Designing a minibinder against a DUF3299 protein

The target is a DUF3299 domain-containing protein from Planctomycetota, possibly just one domain of it. The site is mostly loops, with a few strand residues among them. Our binder is a helical minibinder of 66 residues.

Target sequence: MVESPVEAPVAEAPAETPPSRLSDQTFDDIKFDIEPDAPFDRSMLTDKVRELDGERIRIRGYILPTAQQRGIKRFVLVRDNQECCFGPGAALYDCILVTMQEGETAEFSVRPVAVEGEFAIDEFVGPDGTTLAIYRLTGEAVE

Starting binder: GSEIYKYFEREFIKAAKKGKKAKKEFLKEMRRKQGKDMLKPFSRFVYLYAAVMEDKELMEEMLKLQ

Modelled complex:
Amino acid sequence: MVESPVEAPVAEAPAETPPSRLSDQTFDDIKFDIEPDAPFDRSMLTDKVRELDGERIRIRGYILPTAQQRGIKRFVLVRDNQECCFGPGAALYDCILVTMQEGETAEFSVRPVAVEGEFAIDEFVGPDGTTLAIYRLTGEAVE
Amino acid sequence: GSEIYKYFEREFIKAAKKGKKAKKEFLKEMRRKQGKDMLKPFSRFVYLYAAVMEDKELMEEMLKLQ
């Protein structure tokens, strides 16, 4: 079955299957209840979030600035660029670690972007044993 | 959000753009000037930044500061 390649990864013209089975999500869809200062545990996740594990999604957010402007393979997508991502009051569910799939890159923008790709629940633990991130996305396109 | 953490994130990124030496000097000055209470939230940012940038040396340095 030939589906429209126009919605193919934003790159625009690769000869690939169209990504017709993306589900639109927001950061509100991936929130969950966690007490301040509580260590993260997977049992805290909602059924909705668990259902997204391994699914292709489209989600809008801001690219956290780094030293790179172009050819970005890895970045953090955040709900709100007006908040400190990792200071007091930061929420684990408000950021996603994005790794672009082979052959794809992103470009920094101050505007919100939409990232499409495979969502995963995957803990990233920091140097003091604190969980710093819990969501990952293998990016197929950024628009 | 905390405006002071945003300021330090921006200044760290500026130093990182200058190179490895400037990045390290910035972290040393941050530790010296700001004390323990500022280190934890900022160290989370730096560690995640290093992971995103695949900067294994910086990740190791952050592990040593714990």

The site takes in the target's loops at L64 to Q68, N81 to P88 and F124 to A133, along with strand residues such as R74, V76 and L97. Every structure and outcome here comes from computer prediction, with nothing measured in a lab. Each variant is made from the best design so far, the template, and judged against it.

Problem. The binder's S2, in its opening loop, only grazes the target's C84. True or false: S2→I strengthens predicted binding.

Solution. False; predicted binding is essentially unchanged, and the template stands. Isoleucine brushes the target's P88 instead, while the binder's E9 settles against C84. This position probably lies too far toward the edge for added hydrophobic bulk to count.

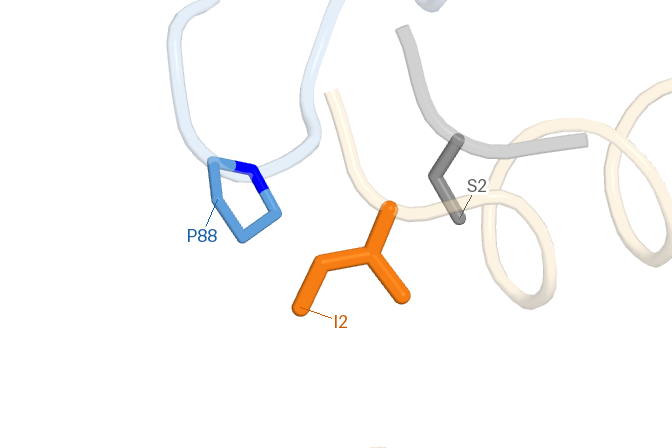
S2→I near the target's P88, with the old side chain gray, the new one orange and target residues blue. In every panel, a dashed line is a polar contact in that particular model; a bond that most other predictions lack is treated as absent in the text.

Problem. In binder helix 3, Y47 lies against the target's F124, G126, P127 and L132, and L48 against V76, F86, L97 and F124. After Y47→G + L48→W, how well should the design bind?

Solution. Probably less well than before. Tryptophan keeps V76 and F86, reaches C95, L132 and A133, and hydrogen bonds to the L132 backbone, but leaves L97 and F124. Glycine only skims L132. The missing tyrosine ring, glycine's poor fit to a helix or tryptophan's bulk could each be responsible.

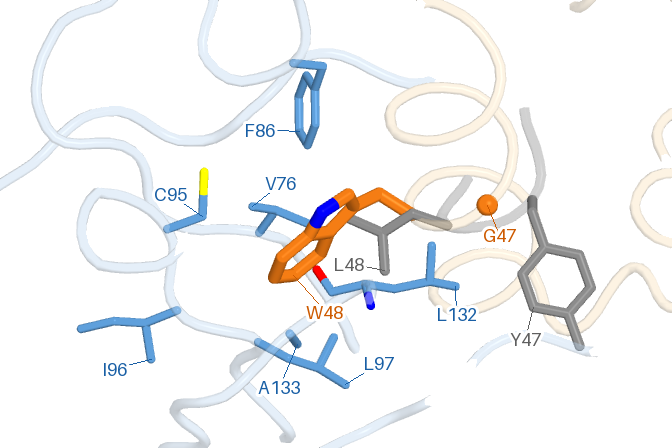
Y47→G + L48→W, with target residues including V76, F86, C95 and L132.

Problem. The binder's F45, in helix 3, rests on the target's F86. Claim: the F45→N variant is a better predicted binder than the template. Agree or disagree?

Solution. Disagree; it is predicted to bind far worse, and the binder can no longer be placed reliably. A small polar amide cannot cover F86 as a ring does, so this aromatic pairing seems to anchor the complex.

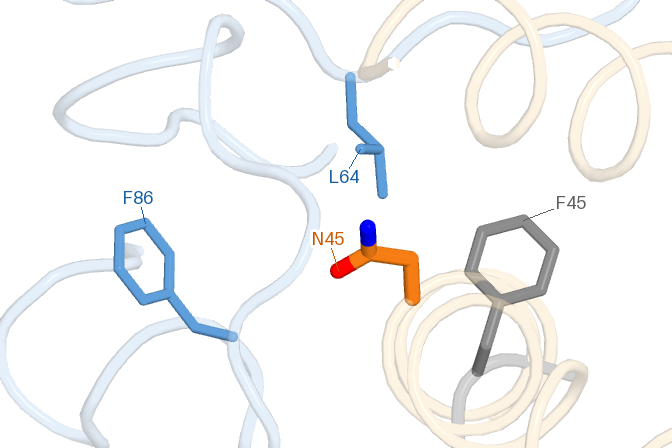
F45→N with the target's L64 and F86.

Problem. The binder's Y5, in helix 1, touches the target's C84 and P88, and its P41, in helix 3, also touches P88. What is your call on Y5→F + P41→D: keep, cut or indifferent?

Solution. Keep; predicted binding improves, and this becomes the template. F5 lies along the target's F86, G87 and P88, while D41 finds no consistent partner. Shedding the hydroxyl may let the ring sit better on this nonpolar stretch, and aspartate often suits the start of a helix. Neither swap can be credited alone.

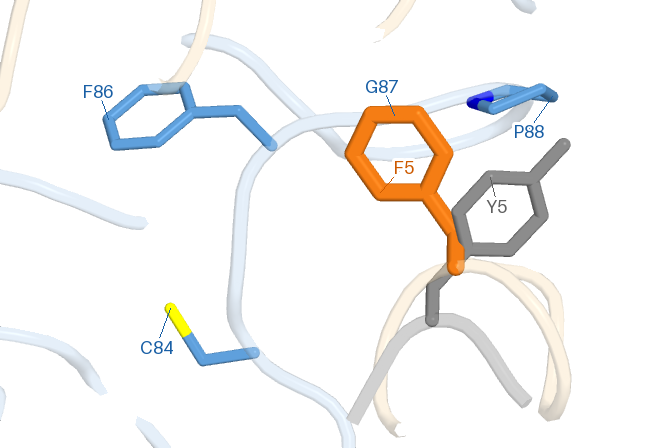
Y5→F with the target's C84, F86, G87 and P88.

Problem. The binder's G1 lightly touches the target's E83 and P88, and its L48 sits among V76, F86, L97 and F124. How is predicted binding affected by G1→I + L48→F?

Solution. Negatively, and by a lot. I1 leans on P88, and F48 keeps leucine's partners and adds A133, so the contacts do not explain the drop. A rigid ring may fit leucine's pocket poorly, though the paired swaps leave that uncertain.

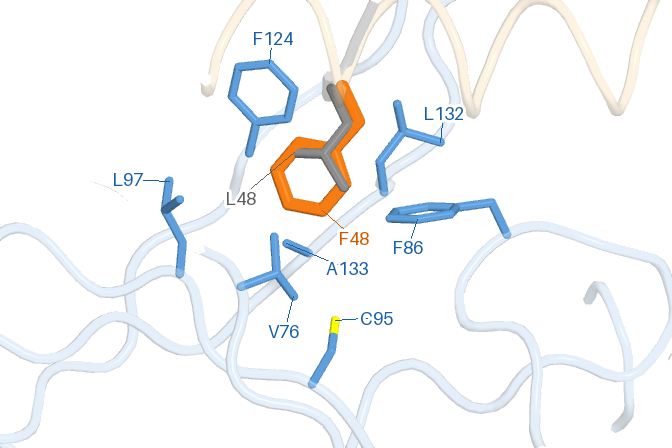
L48→F amid target residues including V76, F86, L97, F124 and A133.

Problem. Return to the binder's F45, against the target's F86. True or false: F45→Y strengthens predicted binding.

Solution. True, predicted binding improves, and Y45 joins the template. The ring still meets F86, while the binder's K6 lets go of the target's E83. Keeping an aromatic ring likely preserves the anchor, but no new contact explains the hydroxyl's benefit.

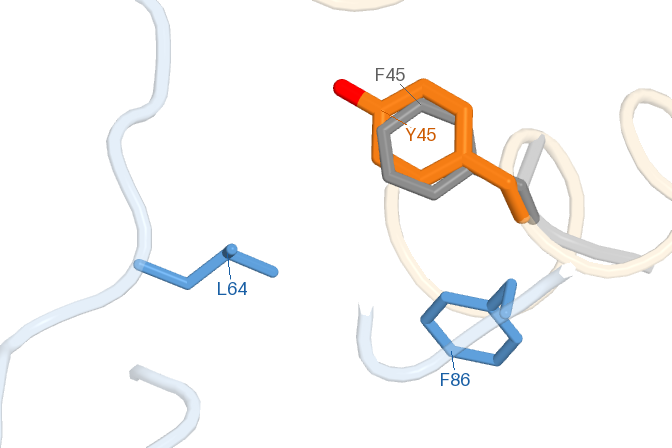
F45→Y with the target's L64 and F86.

Problem. The binder's A51, late in helix 3, nestles against the target's F124. After A51→P, how well should the design bind?

Solution. Probably far less well than before. Proline makes no lasting contact and the binder shifts. Its L48 picks up the target's L132, but its R44 loses a salt bridge to D128 and a hydrogen bond to T130. Lacking a backbone NH, proline likely distorts the helix that carries much of the interface.

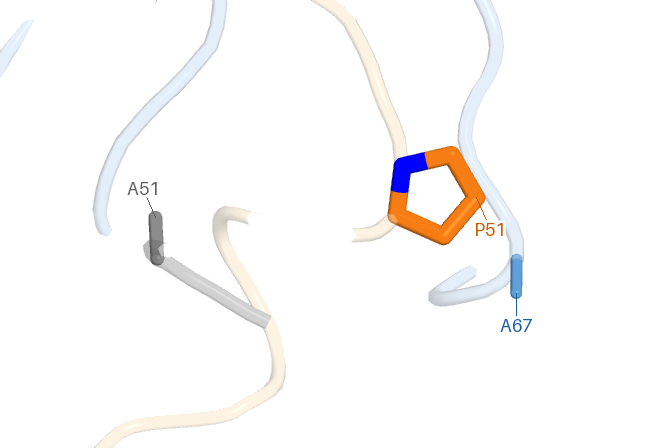
A51→P with the target's A67, the old binder laid onto the new pose.

Problem. The binder's E9, in helix 1, just skims the target's L64 and C84. Claim: the E9→M variant is a better predicted binder than the template. Agree or disagree?

Solution. Disagree; it is predicted to bind far worse. Methionine merely brushes F86. The binder's Y45 gains the target's G87 and P88, but I13 loses T66, D41 loses G87 and R44 loses its packing against T130. Despite its faint contacts, position 9 may need a polar tip for its neighbors to sit well.

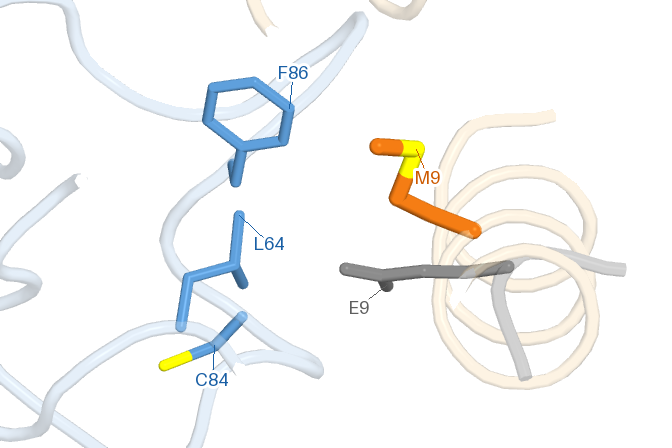
E9→M with the target's L64, C84 and F86.

Problem. The binder's K17, further along helix 1, lies against the target's A67. What is your call on K17→S: keep, cut or indifferent?

Solution. Cut; predicted binding worsens. Serine hardly reaches A67, and the salt bridge from the binder's E54 to the target's R74 disappears. Lysine's long carbon chain probably supplies packing that a short side chain cannot.

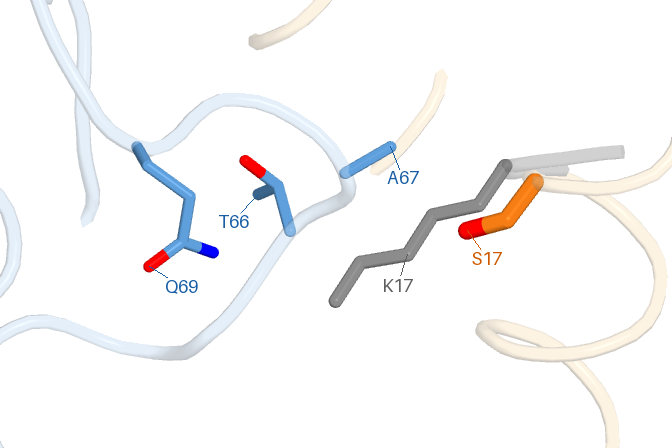
K17→S with the target's T66, A67 and Q69.

Problem. The binder's Y45 covers the target's F86. How is predicted binding affected by Y45→R?

Solution. Negatively, and severely. Arginine leaves F86 and only grazes G87. Nearby contacts rearrange, and the binder's Y49 loses its hydrogen bond to the target's A67 backbone. Taken with asparagine, this suggests that neither polarity nor length can stand in for an aromatic ring.

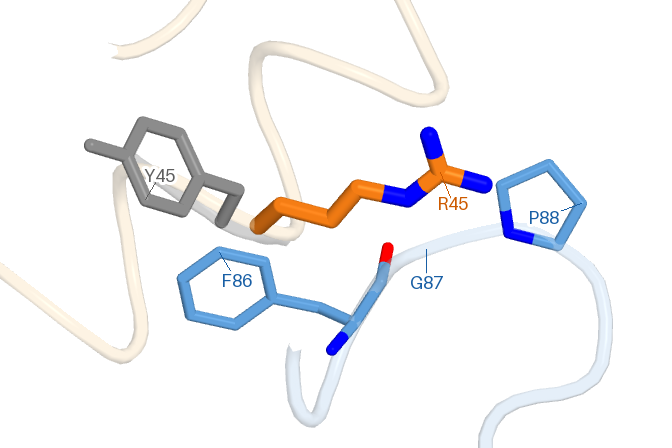
Y45→R with the target's F86, G87 and P88.

Problem. The binder's L48 fills the space among the target's V76, F86, L97 and F124. True or false: L48→E strengthens predicted binding.

Solution. False; predicted binding gets far weaker, and no dependable binding mode emerges. The pocket is hydrophobic, so a carboxylate would likely have to shed its water with no countercharge in return.

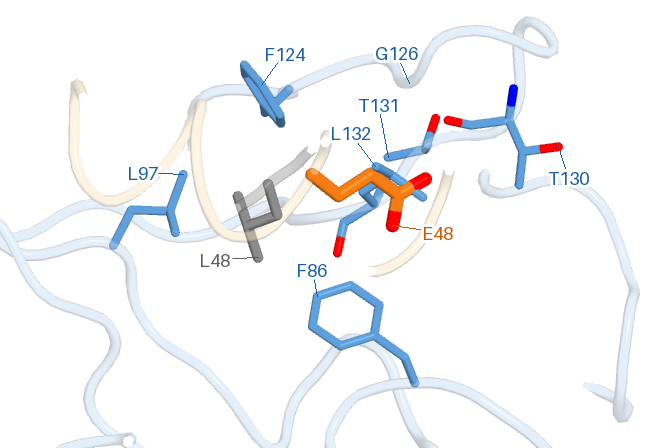
L48→E with target residues including F86, L97, F124 and L132, the variant laid onto the earlier design's pose.

Problem. The binder's terminal G1 makes only glancing contact with the target's E83 and P88. After G1→L, how well should the design bind?

Solution. Probably about as well as before, so glycine stays. Leucine rests on P88, but a contact from a mobile chain end may be worth little. This tolerance hints that L48→F caused the earlier loss with G1→I, although leucine is not isoleucine.

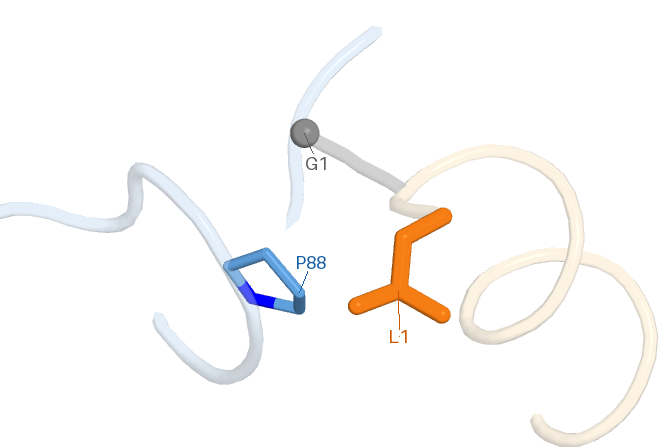
G1→L with the target's P88, the old binder laid onto the new pose.

Problem. Consider again the binder's E9, lightly touching the target's L64 and C84. Claim: the E9→A variant is a better predicted binder than the template. Agree or disagree?

Solution. Disagree; it is predicted to bind worse. Alanine holds no contact, and the binder moves. It gains touches on the target's E83 and P88, but its I13 and K17 come away from P65, T66 and A67. A longer, polar side chain may help keep helix 1 in register.

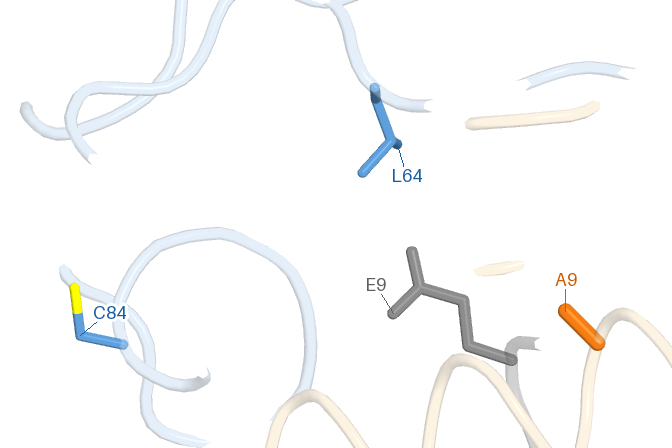
E9→A with the target's L64 and C84.

Problem. The binder's M62, in helix 4, just reaches the target's P127. What is your call on M62→V: keep, cut or indifferent?

Solution. Indifferent; predicted binding is flat, and the template stands. Valine has no regular partner, and the binder's Q66 parts from the target's P127 and D128. These fringe contacts apparently contribute little.

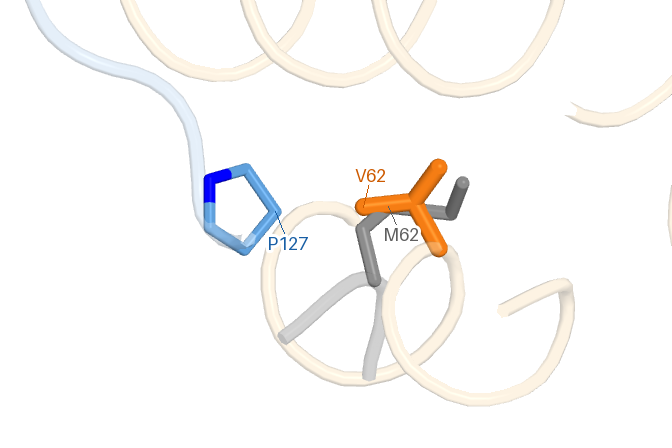
M62→V with the target's P127.

Problem. The binder's I13, in helix 1, sits on the target's P65 and T66, and its A51 on F124. How is predicted binding affected by I13→Y + A51→Y?

Solution. Negatively, and steeply. Y13 keeps its partners and hydrogen bonds to the T66 backbone. Y51 touches R74 and F124, with hydrogen bonds to the R74 backbone and to R136. Yet the binder's D41 and R44 lose packing, and its E54 loses the salt bridge to R74. Either ring may crowd the interface, so more hydrogen bonds need not mean a better fit.

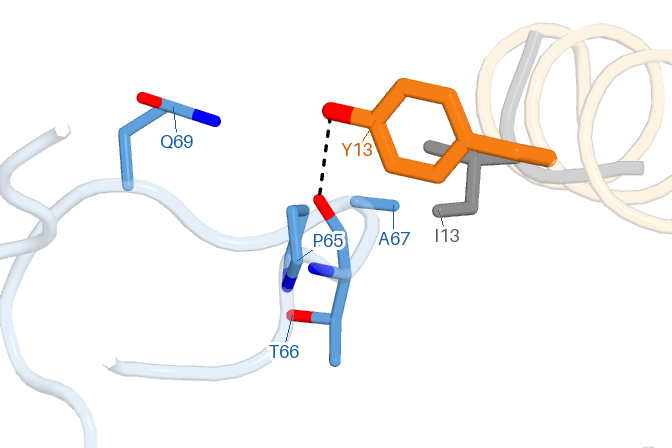
I13→Y with the target's P65, T66, A67 and Q69.

Problem. The binder's E9 still only brushes the target's L64 and C84. True or false: E9→Q strengthens predicted binding.

Solution. True, predicted binding improves, and Q9 enters the template. Glutamine lightly touches L64, Q82 and F86. The binder's D41 moves from G87 to P88, and its R44 trades its bonds to D128 and T130 for packing on F86 and a hydrogen bond to the L132 backbone. Unlike methionine or alanine, glutamine keeps both length and polarity, and dropping the charge may suit these largely uncharged surroundings.

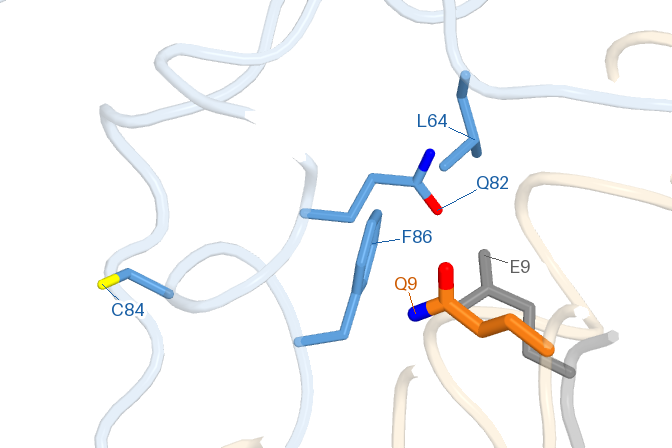
E9→Q with the target's L64, Q82, C84 and F86.

Problem. The binder's Y47 now lies on the target's P127, D128 and L132, and its E54, in the loop after helix 3, grazes R74. After Y47→H + E54→W, how well should the design bind?

Solution. Probably less well than before. Histidine keeps P127 and L132 but not D128, and tryptophan lies against R74. The binder's D41 also loses P88, and its Q66 loses packing against D128. The smaller ring or the missing negative charge near R74 could be the cause.

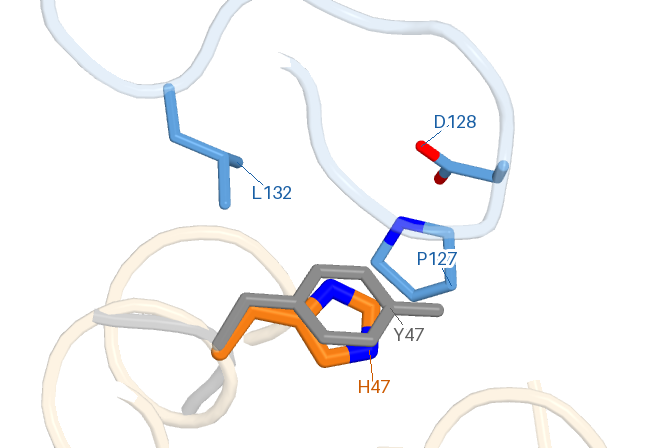
Y47→H with the target's P127, D128 and L132.

The best design therefore carries Y5→F + E9→Q + P41→D + F45→Y. It is predicted to bind far better than the starting binder, with a confidently modelled interface.

Final binder: GSEIFKYFQREFIKAAKKGKKAKKEFLKEMRRKQGKDMLKDFSRYVYLYAAVMEDKELMEEMLKLQ

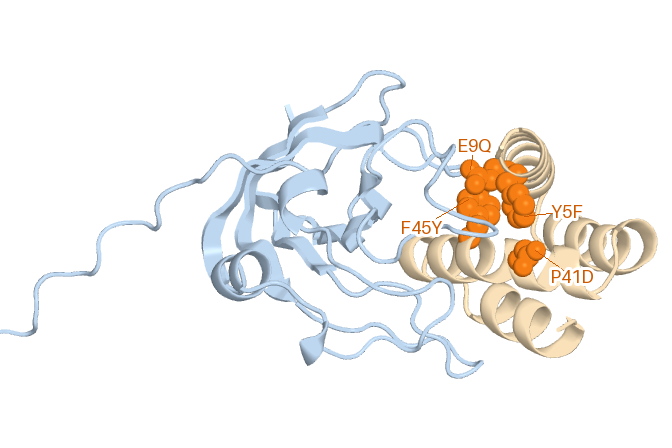
The whole final complex, with the target pale blue, the binder pale orange and side chains that differ from the start as orange spheres.

What does this target want? The predictions favor a hydrophobic center on binder helix 3. Position 45 needs an aromatic ring against the target's F86, with tyrosine ahead of phenylalanine. Position 48 favors leucine, here beside F86, F124 and L132. Tyrosine at 47 and a small alanine at 51 look worth keeping, though much of that evidence comes from paired swaps. Around them, the binder's R44 and Y49 hydrogen bond to the target's backbone.

On helix 1, the predictions favor long, polar, neutral glutamine at 9 and lysine's reach at 17, with I13 retained against the target's P65 and T66. F5 and D41 are favored as a pair, while positions 1, 2 and 62 seem to offer little. The things to avoid are charged or small polar side chains in the hydrophobic center, proline at 51, nonpolar replacements at 9, and probably large rings where smaller side chains already fit.